# Side-chain replacements in a nanobody designed against a response regulatory domain

The target comes from a Bacteroidota response regulatory domain-containing protein: MKEIKILIVENEVGYIETAFEYMNDLYYDNRLDFKIIAKSQDLPSNQNLENYDIIFLDISLAKSSELDGIGILRKINSDNILIKKLVILTGNHNIQEKLKENGLGVYPIVTKPIDFNDLLKVIG

The starting binder is a 114-residue nanobody: DVQLQESGGGLVQAGGSLRLSCAASGSISDLLAVGWWRQAPGKEREFVARILGASKIKLADSVKGRFTISIDSAENTLALQMNRLKPEDTAVYYCFALQRYQYWGQGTQVTVSS

A model of the two together, with the target as the first chain:
Amino acid sequence: MKEIKILIVENEVGYIETAFEYMNDLYYDNRLDFKIIAKSQDLPSNQNLENYDIIFLDISLAKSSELDGIGILRKINSDNILIKKLVILTGNHNIQEKLKENGLGVYPIVTKPIDFNDLLKVIG
Amino acid sequence: DVQLQESGGGLVQAGGSLRLSCAASGSISDLLAVGWWRQAPGKEREFVARILGASKIKLADSVKGRFTISIDSAENTLALQMNRLKPEDTAVYYCFALQRYQYWGQGTQVTVSS
Repeated sequence: MKEIKILIVENEVGYIETAFEYMNDLYYDNRLDFKIIAKSQDLPSNQNLENYDIIFLDISLAKSSELDGIGILRKINSDNILIKKLVILTGNHNIQEKLKENGLGVYPIVTKPIDFNDLLKVIG
Repeated sequence: DVQLQESGGGLVQAGGSLRLSCAASGSISDLLAVGWWRQAPGKEREFVARILGASKIKLADSVKGRFTISIDSAENTLALQMNRLKPEDTAVYYCFALQRYQYWGQGTQVTVSS
């Protein structure tokens, strides 16, 4: 049985946890091994980040988070962390332009409010 | 969009029973999941019970043996039968549905007095 390791960086934990629990049970036979963190200071080590199959990153994190999503992307780039797949969660349709202005890459986007089908497509 | 409306909340003595209902604007059988969550004052919203794909039932450990979740297809309603109620069951109870998006009702207050 092949597990899919997923890290989700999102401050609205109850909302996102519900979506992933139902998706896991309905479509993945509980093969999703997902973890949700709300703050940048709870990120695993750089080496452990590279072990995830998918990272979902909300650009807008709580004020108590030391870095927001842009800050986390900058850290990933500056530390040369190899992420297999990074997907941005955002309510802002112009986020690709903002990322470009910050010298950051192009990423798949799931727009909020999250369409359940978009999660299924991104995970595969 | 799916619109959800709860009913059946109220005040009940410990050991008593209540039946919550949730009416949906579309056919409940077309939803991927339906369920109930609750939120007590000062606490996070917590899972109570759900049905996935009209048949797979899950209940929170704290309510197993006391609560029953069901769908009445003829009335197009989701029900939560709550028996042997305890003061710790006091909360606002929310109907939940999953299809394209996550949908929530307005909530209904359940108060269990000792």

The target site combines a helical stretch from Val13 to Leu26 with the loop Pro113–Asp115 and the adjoining helical Phe116, presenting aromatic and acidic side chains together. Numbering is sequential along each chain and follows no antibody scheme. All structures and rankings are computed, and none is confirmed by experiment. Each variant is made from, and compared with, the best design so far, called the template.

## R50F, R100H and Y101W

Binder Arg50 in CDR2 lies against target Tyr22 and forms a salt bridge with Asp25. In CDR3, Arg100 pairs with target Asp115 and shares a backbone hydrogen bond with Phe116, while Tyr101 covers the target loop. Replacing all three gives a variant that ranks lower, with no reliable pose. Lost charge pairing may contribute.

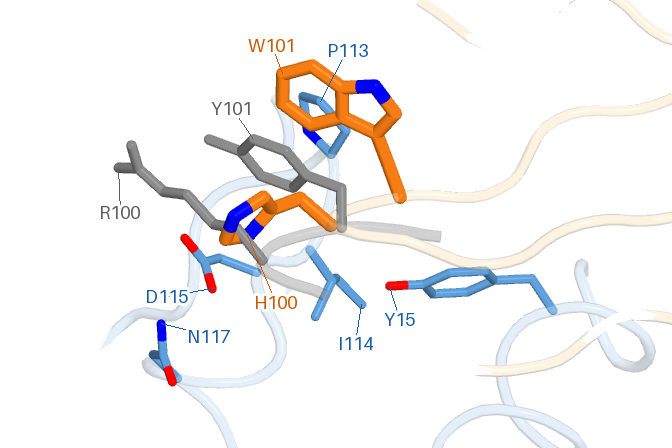
Y101W and R100H near target Tyr15 and Pro113–Asp115, with old side chains gray, new ones orange and target residues blue. The close-ups each come from a single predicted structure, whose polar contacts are dashed; a bond that most other predictions lack is treated as absent in the text.

## R50K and Y101N

Lysine replaces the arginine facing target Tyr22 and Asp25, and asparagine replaces the tyrosine on the target loop. This variant ranks lower and cannot be placed confidently. Since the positive charge survives, the missing ring or arginine's particular geometry may matter.

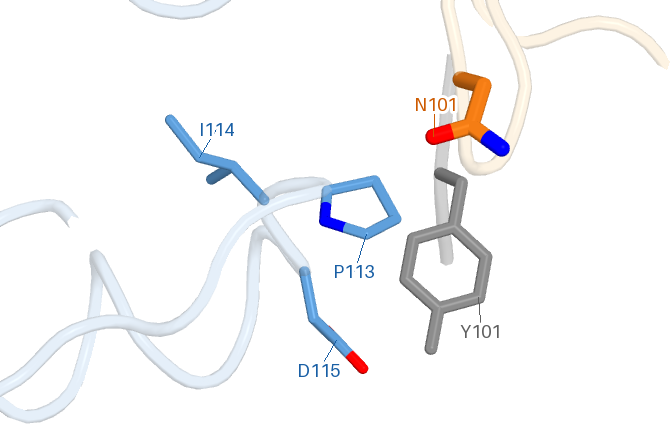
Y101N beside target Pro113, Ile114 and Asp115.

## K56Y, L98W and Q99V

Lys56 in CDR2 pairs with target Asp25; in CDR3, Leu98 touches target Tyr22 and Phe116, and Gln99 grazes Phe116. The combination ranks lower, leaving the pose uncertain. A lost salt bridge and crowding by tryptophan are both plausible causes.

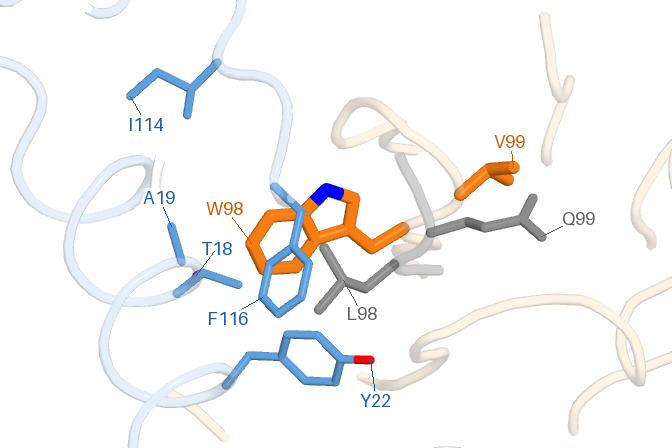
L98W and Q99V with target Thr18, Tyr22 and Phe116.

## Y101T

Binder Tyr101, resting on target Pro113, Ile114 and Asp115, becomes threonine. The result ranks lower and yields no dependable contacts. This single replacement suggests that a short, branched side chain cannot cover the loop as the ring does, even with a hydroxyl retained.

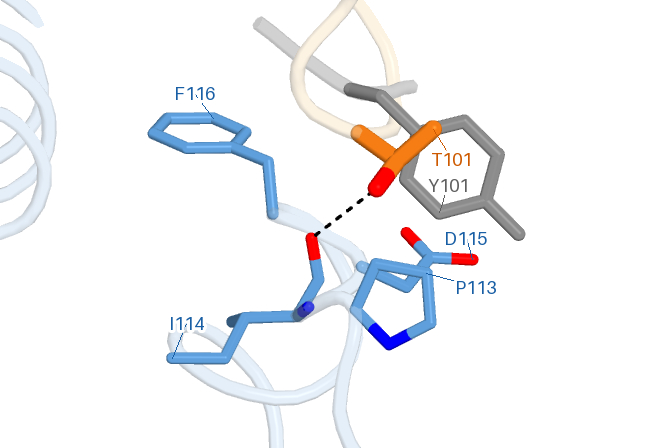
Y101T alongside target Pro113 through Phe116.

## R100Y

Tyrosine takes the place of binder Arg100, the partner of target Asp115 and the Phe116 backbone. The variant ranks lower, without a settled pose. Tyrosine could still make a backbone hydrogen bond, so the lost salt bridge is the likelier cause.

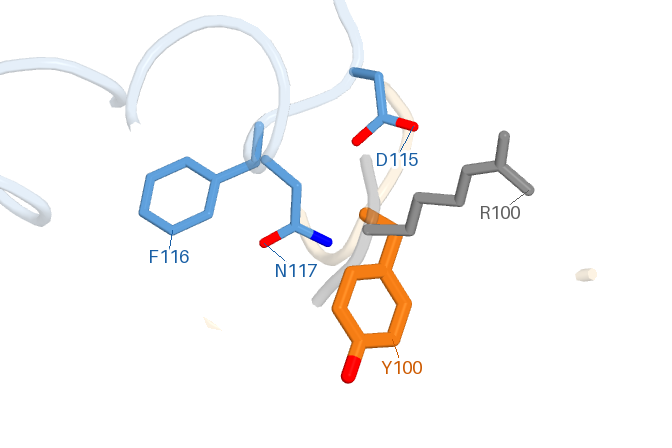
R100Y near target Asp115, Phe116 and Asn117.

## A33G and R100Y

The same replacement opposite target Asp115 is joined by glycine at CDR1 Ala33, which touches target Tyr22. This pair also ranks below the template, and its placement is unclear. Removing the methyl group evidently does not make up for losing the arginine.

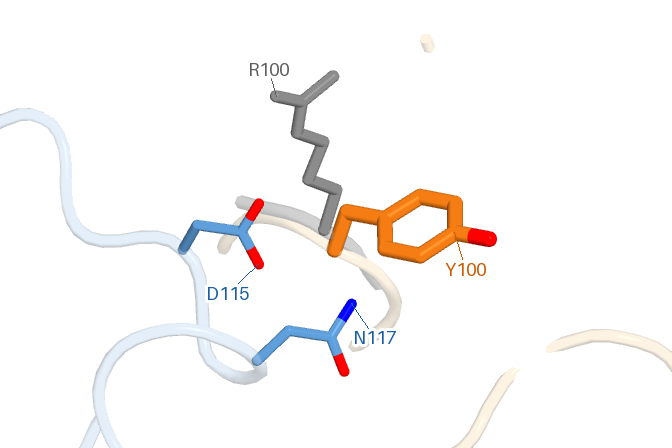
R100Y with target Asp115 and Asn117.

## F96I, L98K and Y101L

Three CDR3 residues change: Phe96, against target Thr18 and Tyr22; Leu98, against target Tyr22 and Phe116; and Tyr101, on the target loop. A lower ranking follows, with no trustworthy pose. Removing two rings and introducing charge at a nonpolar contact could each be costly.

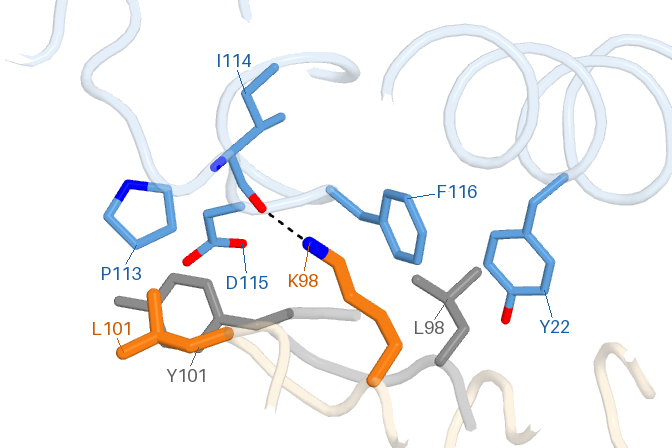
L98K and Y101L near target Tyr22 and Pro113 through Phe116.

## L98I, R100S and Q102L

Binder Leu98 contacts target Tyr22 and Phe116, and Arg100 pairs with target Asp115. Gln102, also in CDR3, lies against target Tyr15 and hydrogen-bonds to its backbone. The variant ranks lower and its contacts are unresolved. Loss of the arginine's charge may again contribute, although it is not isolated here.

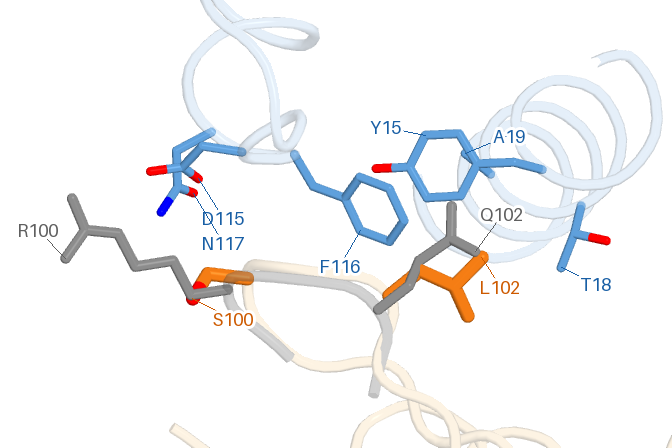
R100S and Q102L with target Tyr15, Thr18, Asp115 and Phe116.

## G53D, K58R and Q102M

Gly53 and Lys58 in CDR2 have no consistent target contact, whereas Gln102 engages target Tyr15. This variant ranks higher and becomes the template, carrying all three replacements forward.

Binder Asp53 now touches target Leu26, Arg58 forms a salt bridge with target Glu21, and Met102 lies against target Tyr15 and Thr18, giving up the hydrogen bond. Arginine's broad charged group may reach the carboxylate more readily than lysine does, and flexible methionine may fit the helix surface well. No replacement can be credited separately.

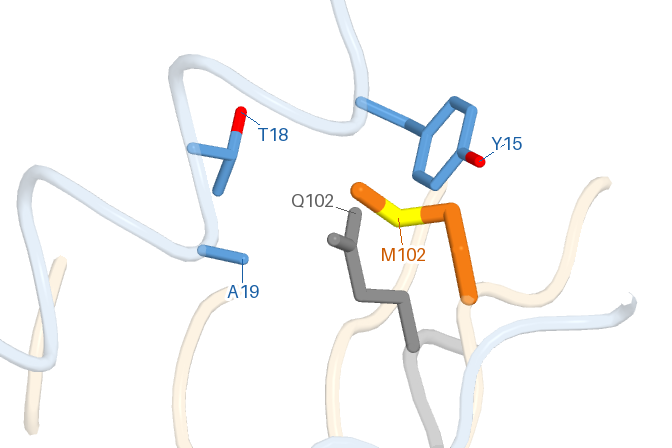
Q102M beside target Tyr15, Thr18 and Ala19.

## Y101E

Glutamate replaces binder Tyr101 over target Pro113–Asp115. The variant ranks far lower than the new template and lacks a reliable pose. It probably suffers both from losing the ring and from placing negative charge near target Asp115.

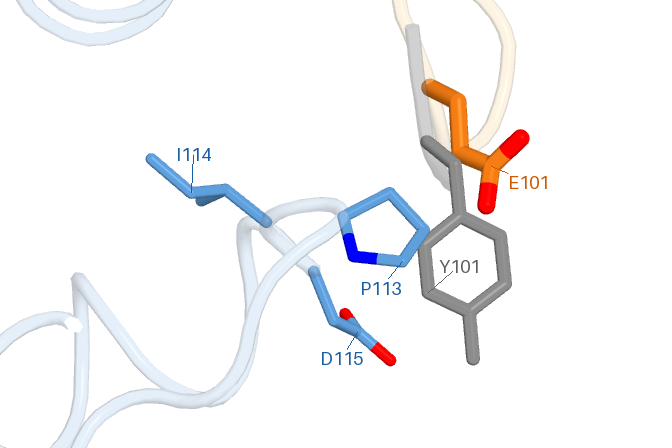
Y101E near target Pro113, Ile114 and Asp115.

## L52P and R58L

In this template, CDR2 Leu52 rests on target Glu21 and Tyr22, while Arg58 pairs with that same glutamate. With both replaced, the design ranks far lower and cannot be positioned with confidence. Proline may distort CDR2, and leucine cannot maintain the salt bridge.

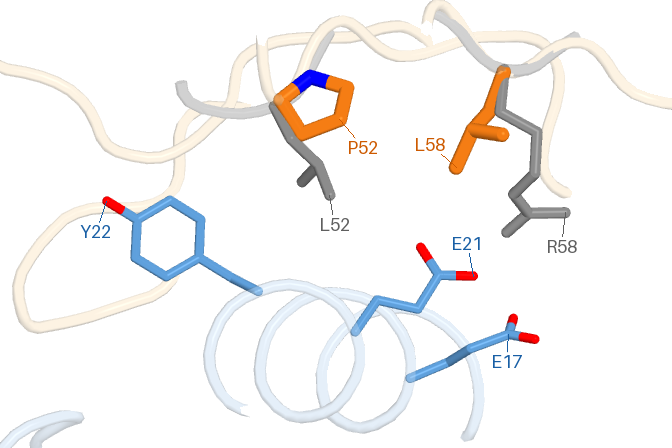
L52P and R58L, overlaid on the template's pose, near target Glu17, Glu21 and Tyr22.

## L52H, D53F and M102V

These replacements affect binder Leu52 at target Glu21 and Tyr22, Asp53 at target Leu26, and Met102 at target Tyr15 and Thr18. Together they rank far lower, and no clear pose emerges. Histidine's polarity, phenylalanine's bulk and valine's shorter reach are all possible explanations.

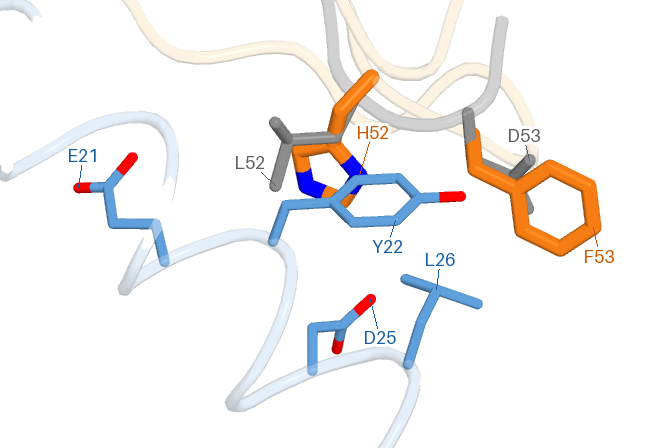
L52H and D53F, overlaid on the template's pose, with target Glu21, Tyr22, Asp25 and Leu26.

## L52F

Binder Leu52, against target Glu21 and Tyr22, becomes phenylalanine. The variant ranks far higher and is carried forward as the template.

Phe52 keeps the same partners, while its neighbor Asp53 leaves target Leu26 to contact and hydrogen-bond with target Tyr22. The gain belongs to this one replacement, and may reflect both a broader nonpolar surface against the helix and a better position for Asp53.

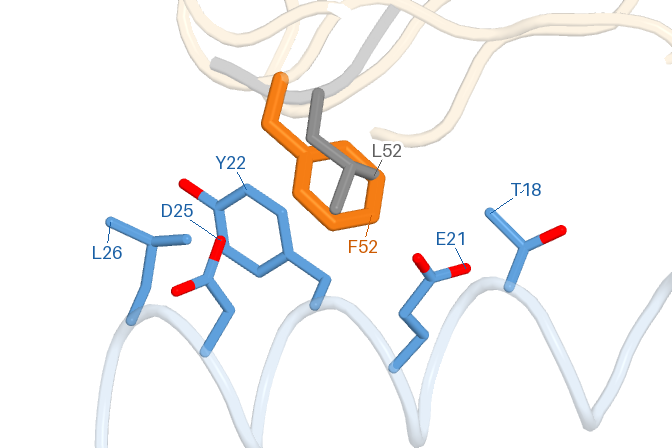
L52F among target Thr18, Glu21, Tyr22, Asp25 and Leu26.

## L32K and Q99A

Leu32 in CDR1 contacts target Tyr22 and Phe116, and binder Gln99 only brushes the latter. The pair ranks higher, so both replacements enter the template. Lys32 meets the same two rings, and Ala99 remains marginal, so the contacts do not explain the gain. Lysine's charge may suit the acidic surroundings, but its effect is not separated from alanine's.

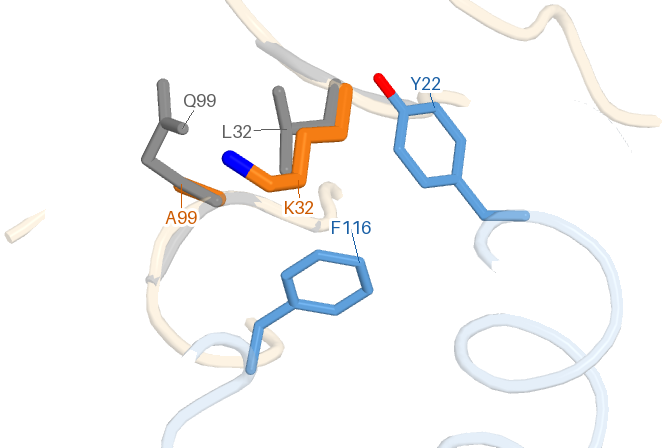
L32K and Q99A beside target Tyr22 and Phe116.

## A33W, R58S and R100L

Binder Ala33 now lightly touches target Thr18, while Arg58 and Arg100 pair with target Glu21 and Asp115, respectively. This variant ranks far lower, with uncertain geometry. Neither serine nor leucine can form a salt bridge, and tryptophan may be too large for its position.

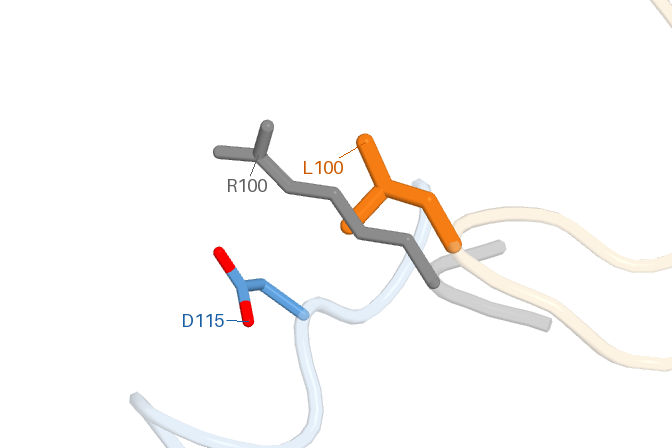
R100L beside target Asp115.

## R50F, A99T and Y101N

Binder Arg50 pairs with target Glu21 in this template, Ala99 skims target Phe116, and Tyr101 covers the target loop. The resulting design ranks far lower and has no dependable pose. Losing a charge pair and the loop-covering ring together is a plausible reason.

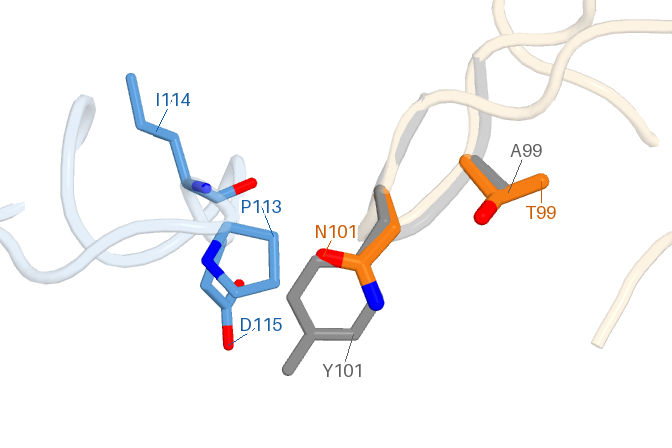
Y101N and A99T, overlaid on the template's pose, near target Pro113, Ile114 and Asp115.

## The final design and the target's preferences

The best design carries L32K, L52F, G53D, K58R, Q99A and Q102M. It ranks far higher than the starting nanobody, and its interface is predicted with confidence.

Its sequence is: DVQLQESGGGLVQAGGSLRLSCAASGSISDLKAVGWWRQAPGKEREFVARIFDASKIRLADSVKGRFTISIDSAENTLALQMNRLKPEDTAVYYCFALARYMYWGQGTQVTVSS

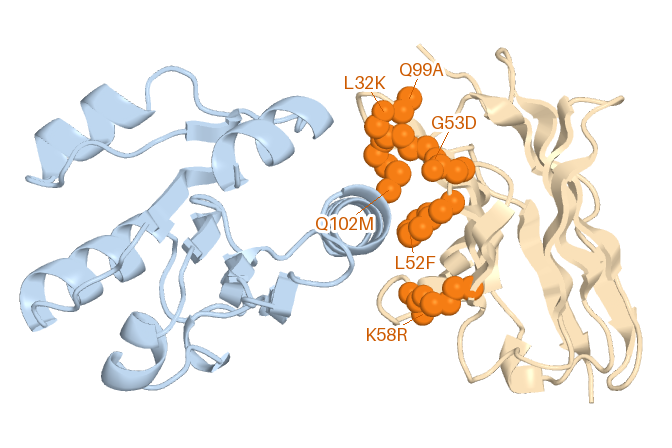
The final complex, with the target pale blue, the binder pale orange and side chains that differ from the start as orange spheres.

The predictions favor a binder that combines nonpolar packing with positive charges facing the target's acids. Binder Arg50 and Arg58 meet target Glu21, Lys56 meets target Asp25, and Arg100 meets target Asp115 while bonding to the Phe116 backbone.

Single replacements give the clearest support to phenylalanine at binder position 52, against target Glu21 and Tyr22, arginine at 100, and tyrosine at 101 over the target loop. Support is less direct for nonpolar Phe96, Leu98 and Met102 around target Thr18, for hydrogen-bonding Asp53 at target Tyr22, and for the long Lys32 side chain against target Tyr22 and Phe116. Framework Trp37 and Trp104 add packing near target Gly14 but remain untested.

The predictions disfavor small or acidic residues at binder position 101 and loss of the charge at 100. With less certainty, because these replacements occur only in combinations, they also disfavor neutral residues at 50, 56 or 58, proline or histidine at 52, tryptophan at 33, and added bulk or charge at 98.